The surface this nanobody covers on its target, a DUF222 domain-containing protein from Nocardiopsis, is a mix of helix, strand and loop. One stretch offers small hydrophobic side chains and accessible backbone. Elsewhere in the footprint are a tryptophan, a tyrosine, histidines on the strands and some acidic residues.

The target sequence: MTAELAEGLRNWAEGYTADTAAVNLLIEHDVWLRRPDFVNRCVHQVPVSALVDPVRPIAHIDWEKAVKALNRRTFPASSSETGVLRIAASLAEDHPVKLRDALVGMDATTTAAVLTALTTAAGHRDRITLTLAARSRPDWL

The starting nanobody, 113 residues long: DVQLQASGGGSVQAGGSLRLSCVASQNVSRFVLVGWYRQVPGSQRERVALILRDGIYYAGSVEGRFTISRDNAKNSIYLQMNNLKPEDSAVYYCRAYFSDDYWGQGTQVTVSS

A model of the two together, with the target as the first chain:
Amino acid sequence: MTAELAEGLRNWAEGYTADTAAVNLLIEHDVWLRRPDFVNRCVHQVPVSALVDPVRPIAHIDWEKAVKALNRRTFPASSSETGVLRIAASLAEDHPVKLRDALVGMDATTTAAVLTALTTAAGHRDRITLTLAARSRPDWL
Amino acid sequence: DVQLQASGGGSVQAGGSLRLSCVASQNVSRFVLVGWYRQVPGSQRERVALILRDGIYYAGSVEGRFTISRDNAKNSIYLQMNNLKPEDSAVYYCRAYFSDDYWGQGTQVTVSS
């Protein structure tokens, strides 16, 4: 994922809590935004002629197209990867998601990213601290 | 697909007013950008007034004189142009953008001194 792409998406989301949650989830997950098949199909740079500030890039995600592509199995992806994109689309534009299916096989780091996105979307990012338990175990036991 | 039909142009004396309309064939509520541009022959098309998700932009030369608005129920975008000057003479184009870029056919505005 390029720094310009992430900047463009954050600029789009600025001032909108739900969009911020969805965009930051995809940026933190760092899977979908690295994929040319997803980016070329579903991520659009706003043309320079339409920018108020030509040095401030703006990009946005076509969530409807993303969900349709997932439904058609256009993207080779794990169940965890699919779940993240469906959750992001649900946060941004109310696309339905079956949460039990979306969470199957999701590792702890990805789960923490999803939970962070939920705190952001609910407007409580500054009030809720998420801490991953260390994997260190007493090895003398 | 989206079709944009621009209208409301005409000839007016300096200091006069015109109201441009742009009717879309589909709901325009989800567009990233809607707005008005203008072009004088031999020049590049320039931004006049835009509605973006973050607010409204006006070119400095029209600020305070022009007002852009949108009526989602009528799928329409308007440009109210007051205190017109001869330098406002141009072909005015409406634009709508989401992933594809749509332009109206243009409407001529001519302001005589």

Every structure and outcome here is computed, and none has been measured. Numbering is sequential along each chain and follows no antibody scheme.

At the start, the binder's CDR1 rests V32 against target W12 and H60, and L33 against target A50. In CDR2, R53 lies on target W12 and Y16 and forms a salt bridge with D19. CDR3 runs along target H44 to P47 and also reaches S49, H60 and D62. Framework residues Y37 and R47 hydrogen-bond to the target backbone. Each mutant is built on the running best and compared with it.

As a result of G55E/Y57N, both in CDR2, predicted affinity rises sharply. Binder N57 touches target V52 as the tyrosine did, and position 55 has no stable contact before or after. Binder R47 trades its hydrogen bond to the target L51 backbone for contact with V52, and the binder's R53 backbone loses its bond to target Y16. These contacts don't explain the gain, and neither edit can be credited alone. Both carry forward.

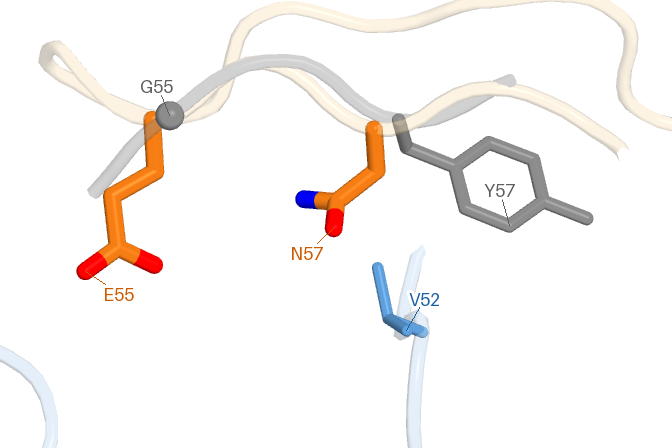
Y57N and G55E near target V52, with old side chains in gray, new ones in orange and target residues in blue. Here and below, any dashes link polar atoms that lie close in one sampled model; the text follows the consensus of the predictions, so the two can differ.

L33F/Y97F is a probable improvement, by the prediction. In CDR1, F33 sits on target A50 as the leucine did. In CDR3, removing the hydroxyl at 97 removes a hydrogen bond to the target Q45 backbone, and the ring now lies against Q45 as well as V46 and P47. Binder R47 also recovers its bond to target L51. The pair becomes the running best, though this mutant can't separate their effects.

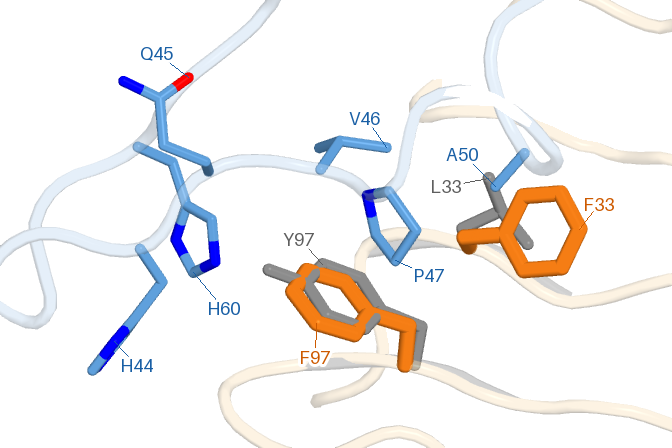
Y97F and L33F with target H44 to P47, A50 and H60.

With R30N/F98L installed, the nanobody is predicted to be a far weaker binder. R30 in CDR1 had formed salt bridges with target D62 and E64, which the short, neutral asparagine can't replace. In CDR3, L98 keeps the backbone hydrogen bond to target H60 but loses the ring's packing on H60 and D62. Either loss could be responsible, and new contact between binder F33 and target V46 and P47 doesn't compensate. Both edits are dropped.

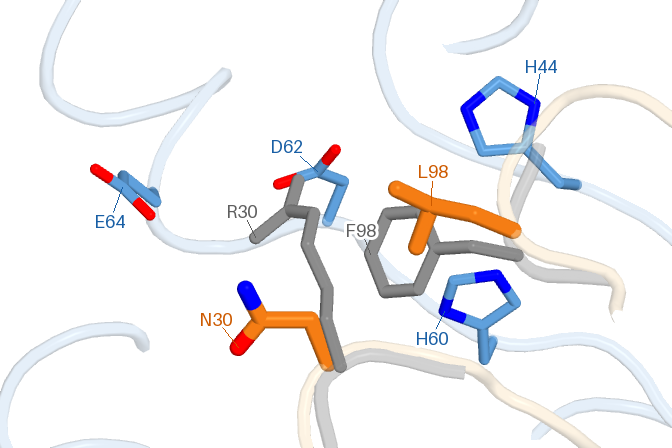
F98L and R30N with target H44, H60, D62 and E64.

Should the binder carry F97Y, its affinity is expected to fall. This reversion restores the hydrogen bond to the target Q45 backbone in place of packing on that residue, while contact with V46 and P47 remains. As a lone edit, it shows that phenylalanine is favored here. A hydroxyl must shed water to enter an interface, and this bond may not repay the cost. F97 stays.

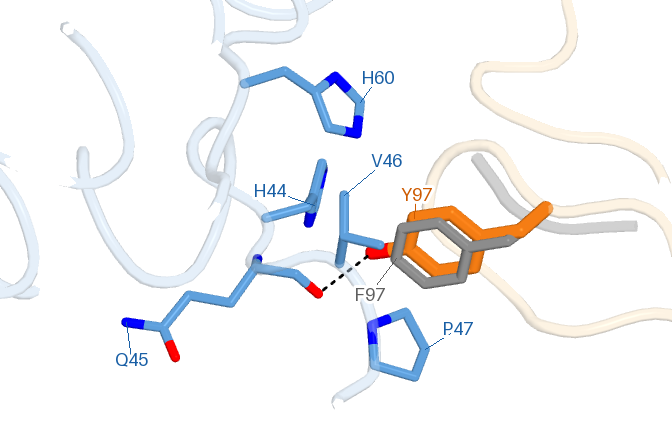
F97Y beside target H44 to P47 and H60.

Following D54F/R95K, modelled binding is greatly reduced. In CDR2, position 54 exchanges a hydrogen bond to target Y16 for packing against E14 and Y16. In CDR3, K95 loses the arginine's bond to target S49, and binder Y37 lets go of the S49 backbone too. Lysine preserves the charge, so arginine's reach and hydrogen-bonding geometry may be what counts, although D54F could share the blame. Neither is kept.

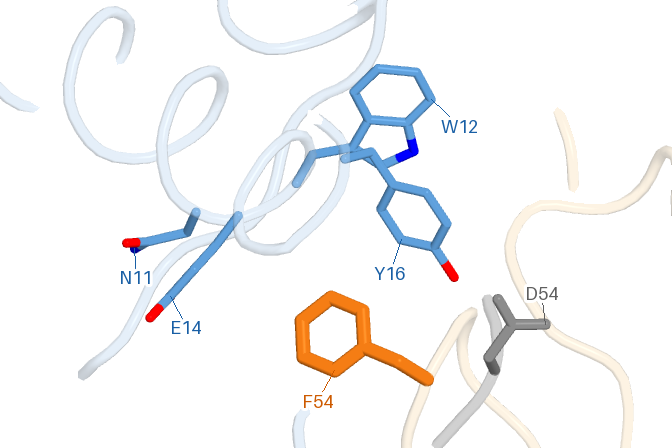
D54F with target N11, W12, E14 and Y16.

For F33I/R53Y, the prediction signals a large loss of affinity. The mutant can't be placed on the target with confidence, so there are no new contacts to read. Previously, binder F33 touched target A50, while R53 lay on target W12 and Y16, bonded to the W12 backbone and paired with D19. Tyrosine can't make that salt bridge, a plausible but unproven cause. The running best stands.

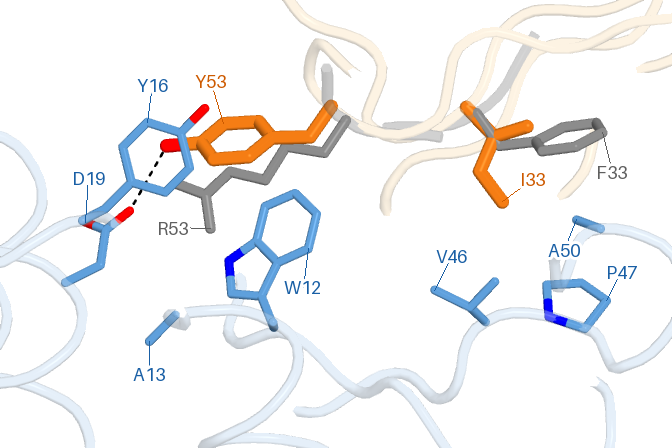
R53Y and F33I with target residues including W12, Y16, D19 and A50.

As a result of F33V, the binder gains predicted affinity. Valine still meets target A50, and in CDR2, L50 picks up contact with target A50 and L52 with target V52. The smaller side chain may let these leucines settle closer to the surface. With no other edit present, the gain belongs to V33, which joins the running best.

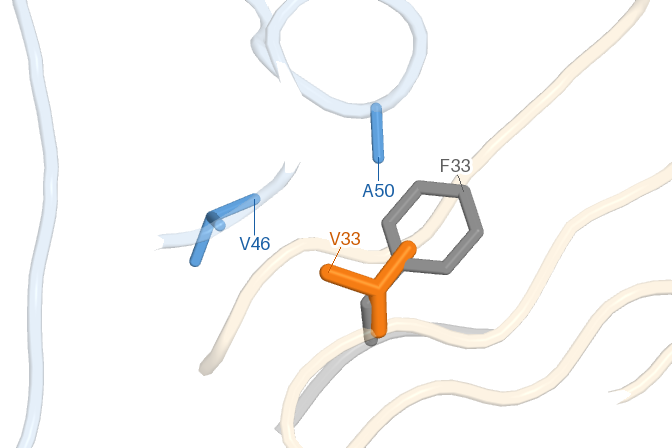
F33V next to target V46 and A50.

R53K/N57I comes out as a probable impairment to modelled binding. Binder K53 keeps the arginine's interactions with target W12, Y16 and D19, and I57 still touches target V52. The losses appear in their CDR2 neighbors: L52 slips off target V52 and I58, and E55, which rests on V52 in the running best, leaves it too. Edits that preserve their own contacts can apparently still unsettle a loop. Both are discarded.

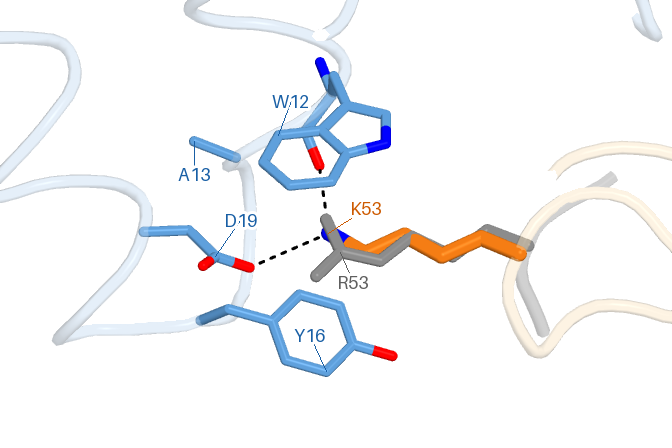
R53K with target W12, A13, Y16 and D19.

With E55W/R95I in place, the design is predicted to bind far less well. Binder position 55 moves from target V52 to W12, and binder V32 loses its own contact with W12, perhaps displaced by the large ring. I95 makes no lasting contact, whereas arginine bonded to both the side chain and backbone of target S49 and leaned on A50. Either change could be costly, and neither carries forward.

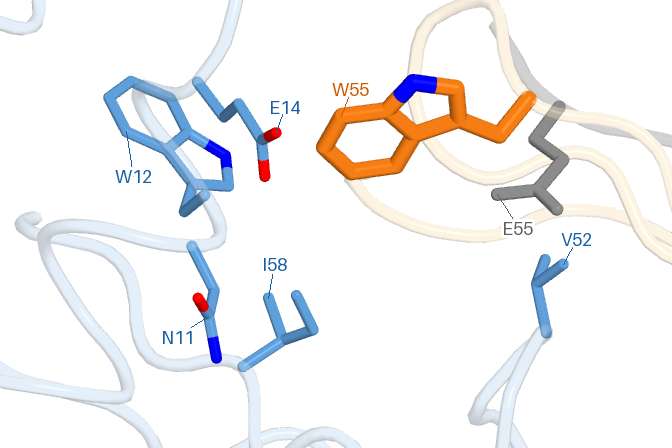
E55W with target N11, W12, E14, V52 and I58.

Should the binder take on N57L/F97Y, its computed affinity falls. L57 touches target V52 just as asparagine did, and Y97 again swaps packing on target Q45 for a bond to its backbone. Since F97Y was unfavorable alone, it may account for this result, which says little about leucine at 57. The running best is unchanged.

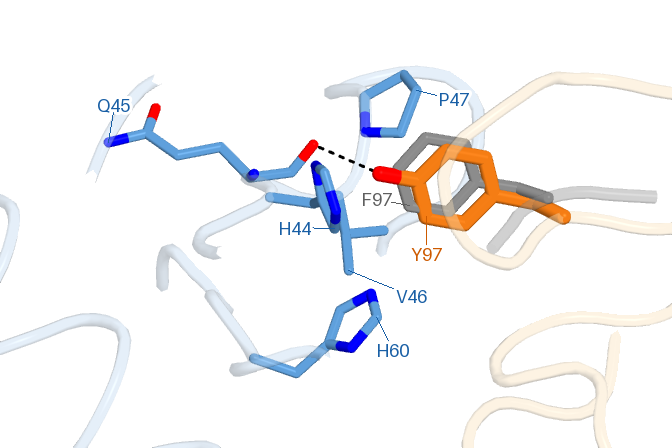
F97Y with target H44, Q45, V46, P47 and H60.

Following V33Y/R53G, predicted binding drops steeply, and no reliable arrangement of the complex emerges. Tyrosine puts a large ring where valine met target A50, at a position where valine has already beaten phenylalanine. Glycine removes the whole side chain that engaged target W12, Y16 and D19, and may also loosen CDR2. Both explanations are inferences from the old contacts. The mutant is set aside.

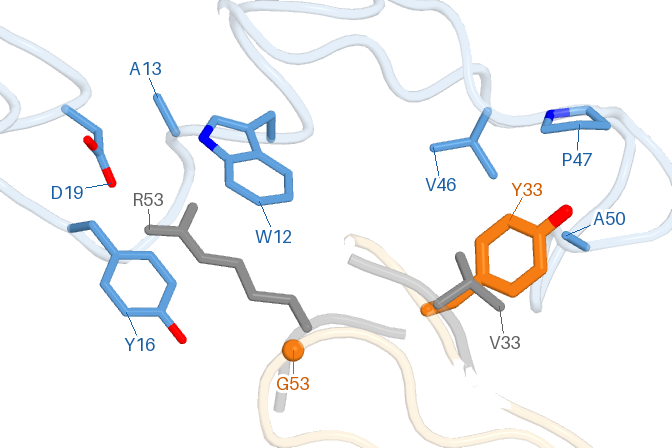
R53G and V33Y laid onto the earlier design's pose, with target residues including W12, Y16, D19 and A50.

For D54E/S99P, the forecast is a large affinity loss. Binder E54 keeps the hydrogen bond to target Y16 and adds packing there, while P99 in CDR3 touches target H44 as serine did. However, neighboring F98 loses its backbone bond to target H60, and binder L52 gives way to L50 on target V52. Proline restricts the backbone and could be distorting CDR3, though its effect isn't isolated. Neither edit stays.

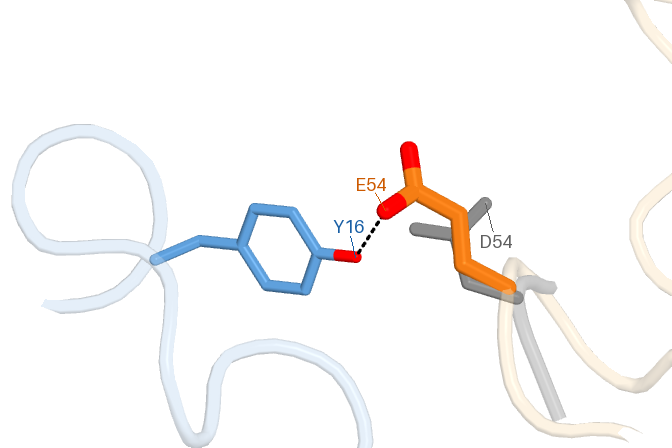
D54E beside target Y16.

As a result of V32P/E55K, predicted affinity declines. P32 retains the valine's contacts with target W12 and H60. At binder position 55, contact with target V52 disappears and the new positive charge sits near target R56, where repulsion is likely. Binder L52 also leaves target V52, and binder R47 shifts onto V52 from the L51 backbone. The charge reversal is a reasonable suspect, but proline may contribute. Both are dropped.

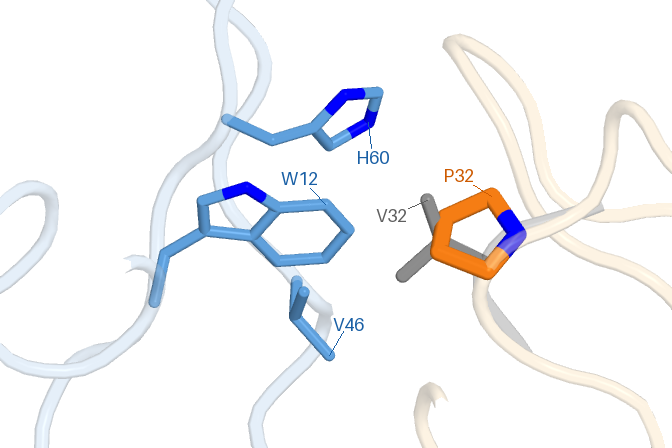
V32P with target W12, V46 and H60.

D54Y/S99H is a probable impairment, and a large one in the prediction. Y54 lies against target Y16 but loses the aspartate's hydrogen bond to it. H99 stays on target H44 and adds hydrogen bonds to H44 and D62, so the contacts don't readily explain a drop this size. Both new side chains are bulkier and may fit less comfortably. The running best keeps D54 and S99.

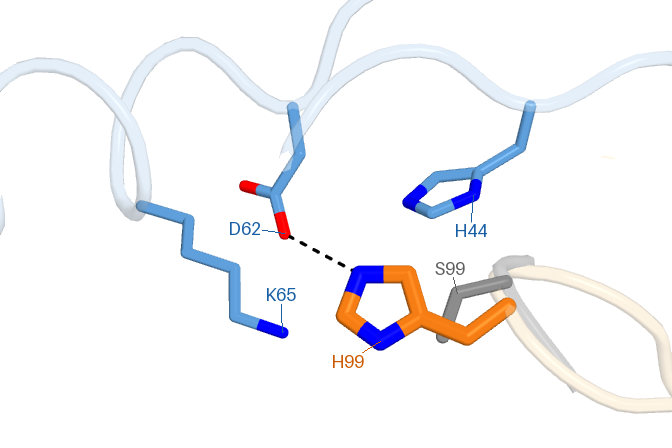
S99H with target H44, D62 and K65.

With L50F/F98S installed, the nanobody is expected to be a weaker binder. F50 extends beyond target A50 to L51 and V52, while binder L52 and E55 lose their hold on V52, so its gains may come at their expense. S98 preserves the backbone bond to target H60 but, like leucine earlier, lacks the ring's packing on H60 and D62. Neither edit is retained.

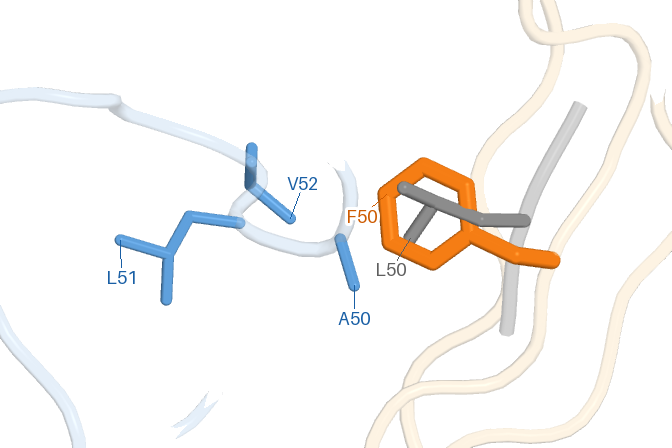
L50F against target A50, L51 and V52.

Should the binder carry R30N/R95V, its affinity is predicted to fall a long way. Neither new residue holds a steady contact. The salt bridges from position 30 to target D62 and E64 vanish, along with position 95's bonds to target S49 and its packing on A50. This fits the earlier mutants lacking either arginine, without showing which matters more. Both arginines stay.

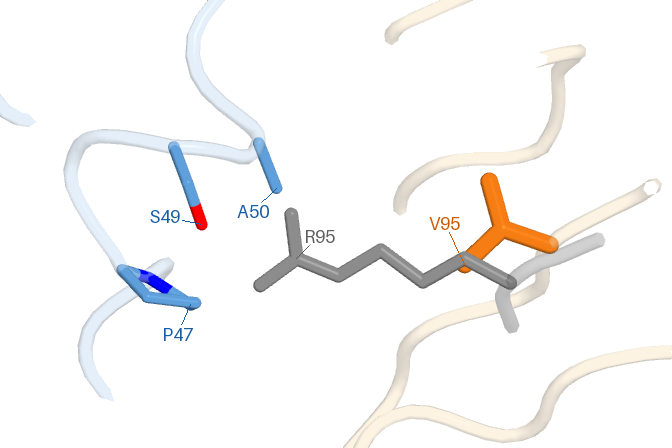
R95V near target P47, S49 and A50.

Following F98R/D101L, both in CDR3, computed binding is much reduced. R98 keeps the backbone bond to target H60 and forms a salt bridge with D62, but gives up the ring's packing on both. L101 settles against target P47, which the aspartate only grazed, and binder R95 loses its bond to the target S49 backbone. The new interactions seem a poor exchange for the old, and the mutant is discarded.

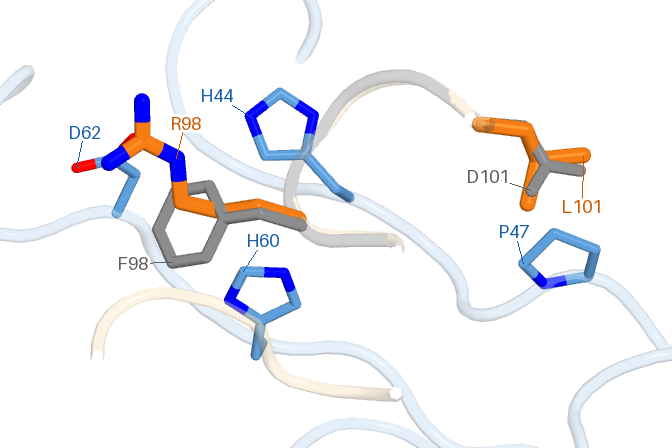
F98R and D101L with target H44, P47, H60 and D62.

The best design overall is the one reached with F33V, which differs from the start by L33V/G55E/Y57N/Y97F. It is predicted to bind far better than the starting nanobody, and its interface is modelled with confidence.

Its sequence: DVQLQASGGGSVQAGGSLRLSCVASQNVSRFVVVGWYRQVPGSQRERVALILRDEINYAGSVEGRFTISRDNAKNSIYLQMNNLKPEDSAVYYCRAFFSDDYWGQGTQVTVSS

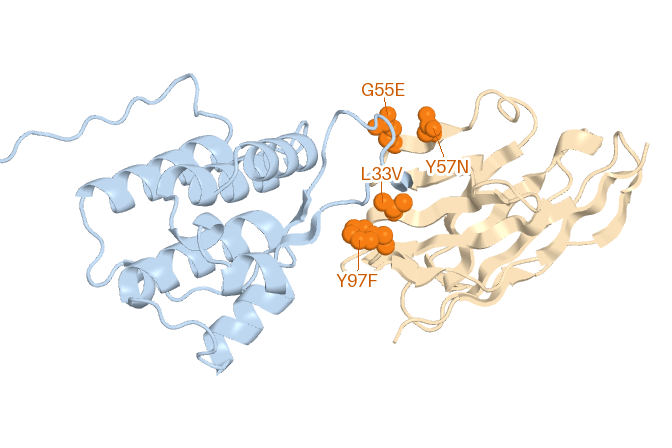
The final complex, with the target in pale blue, the binder in pale orange and side chains that differ from the start as orange spheres.

Along the target's stretch from Q45 to V52, the predictions favor nonpolar side chains of the appropriate size. The clearest evidence comes from single edits: valine over phenylalanine at binder position 33, and phenylalanine over tyrosine at 97. Binder L50 and L52 fill out this packing, with framework Y37 and R47 bonding to the target backbone. Beside target V52, the polar binder residues E55 and N57 are favored as a pair.

Around that patch, the predictions favor binder arginines at 30 for target D62 and E64, at 53 for target W12, Y16 and D19, and at 95 for target S49. They also favor an aromatic ring at 98 against target H60 and D62, with compact binder residues elsewhere: V32 on target W12 and H60, D54 bonding to target Y16, and S99 on target H44. These positions were only changed in double mutants, so their individual importance is less certain.

The edits to avoid, on these predictions, are those that remove the arginines or the ring at 98, add bulk at 33 or 54, put proline at 32 or 99, or bring positive charge near target R56. An added hydrogen bond or salt bridge is no guarantee of better predicted binding on this surface, so check what packing it replaces and what the neighboring residues lose.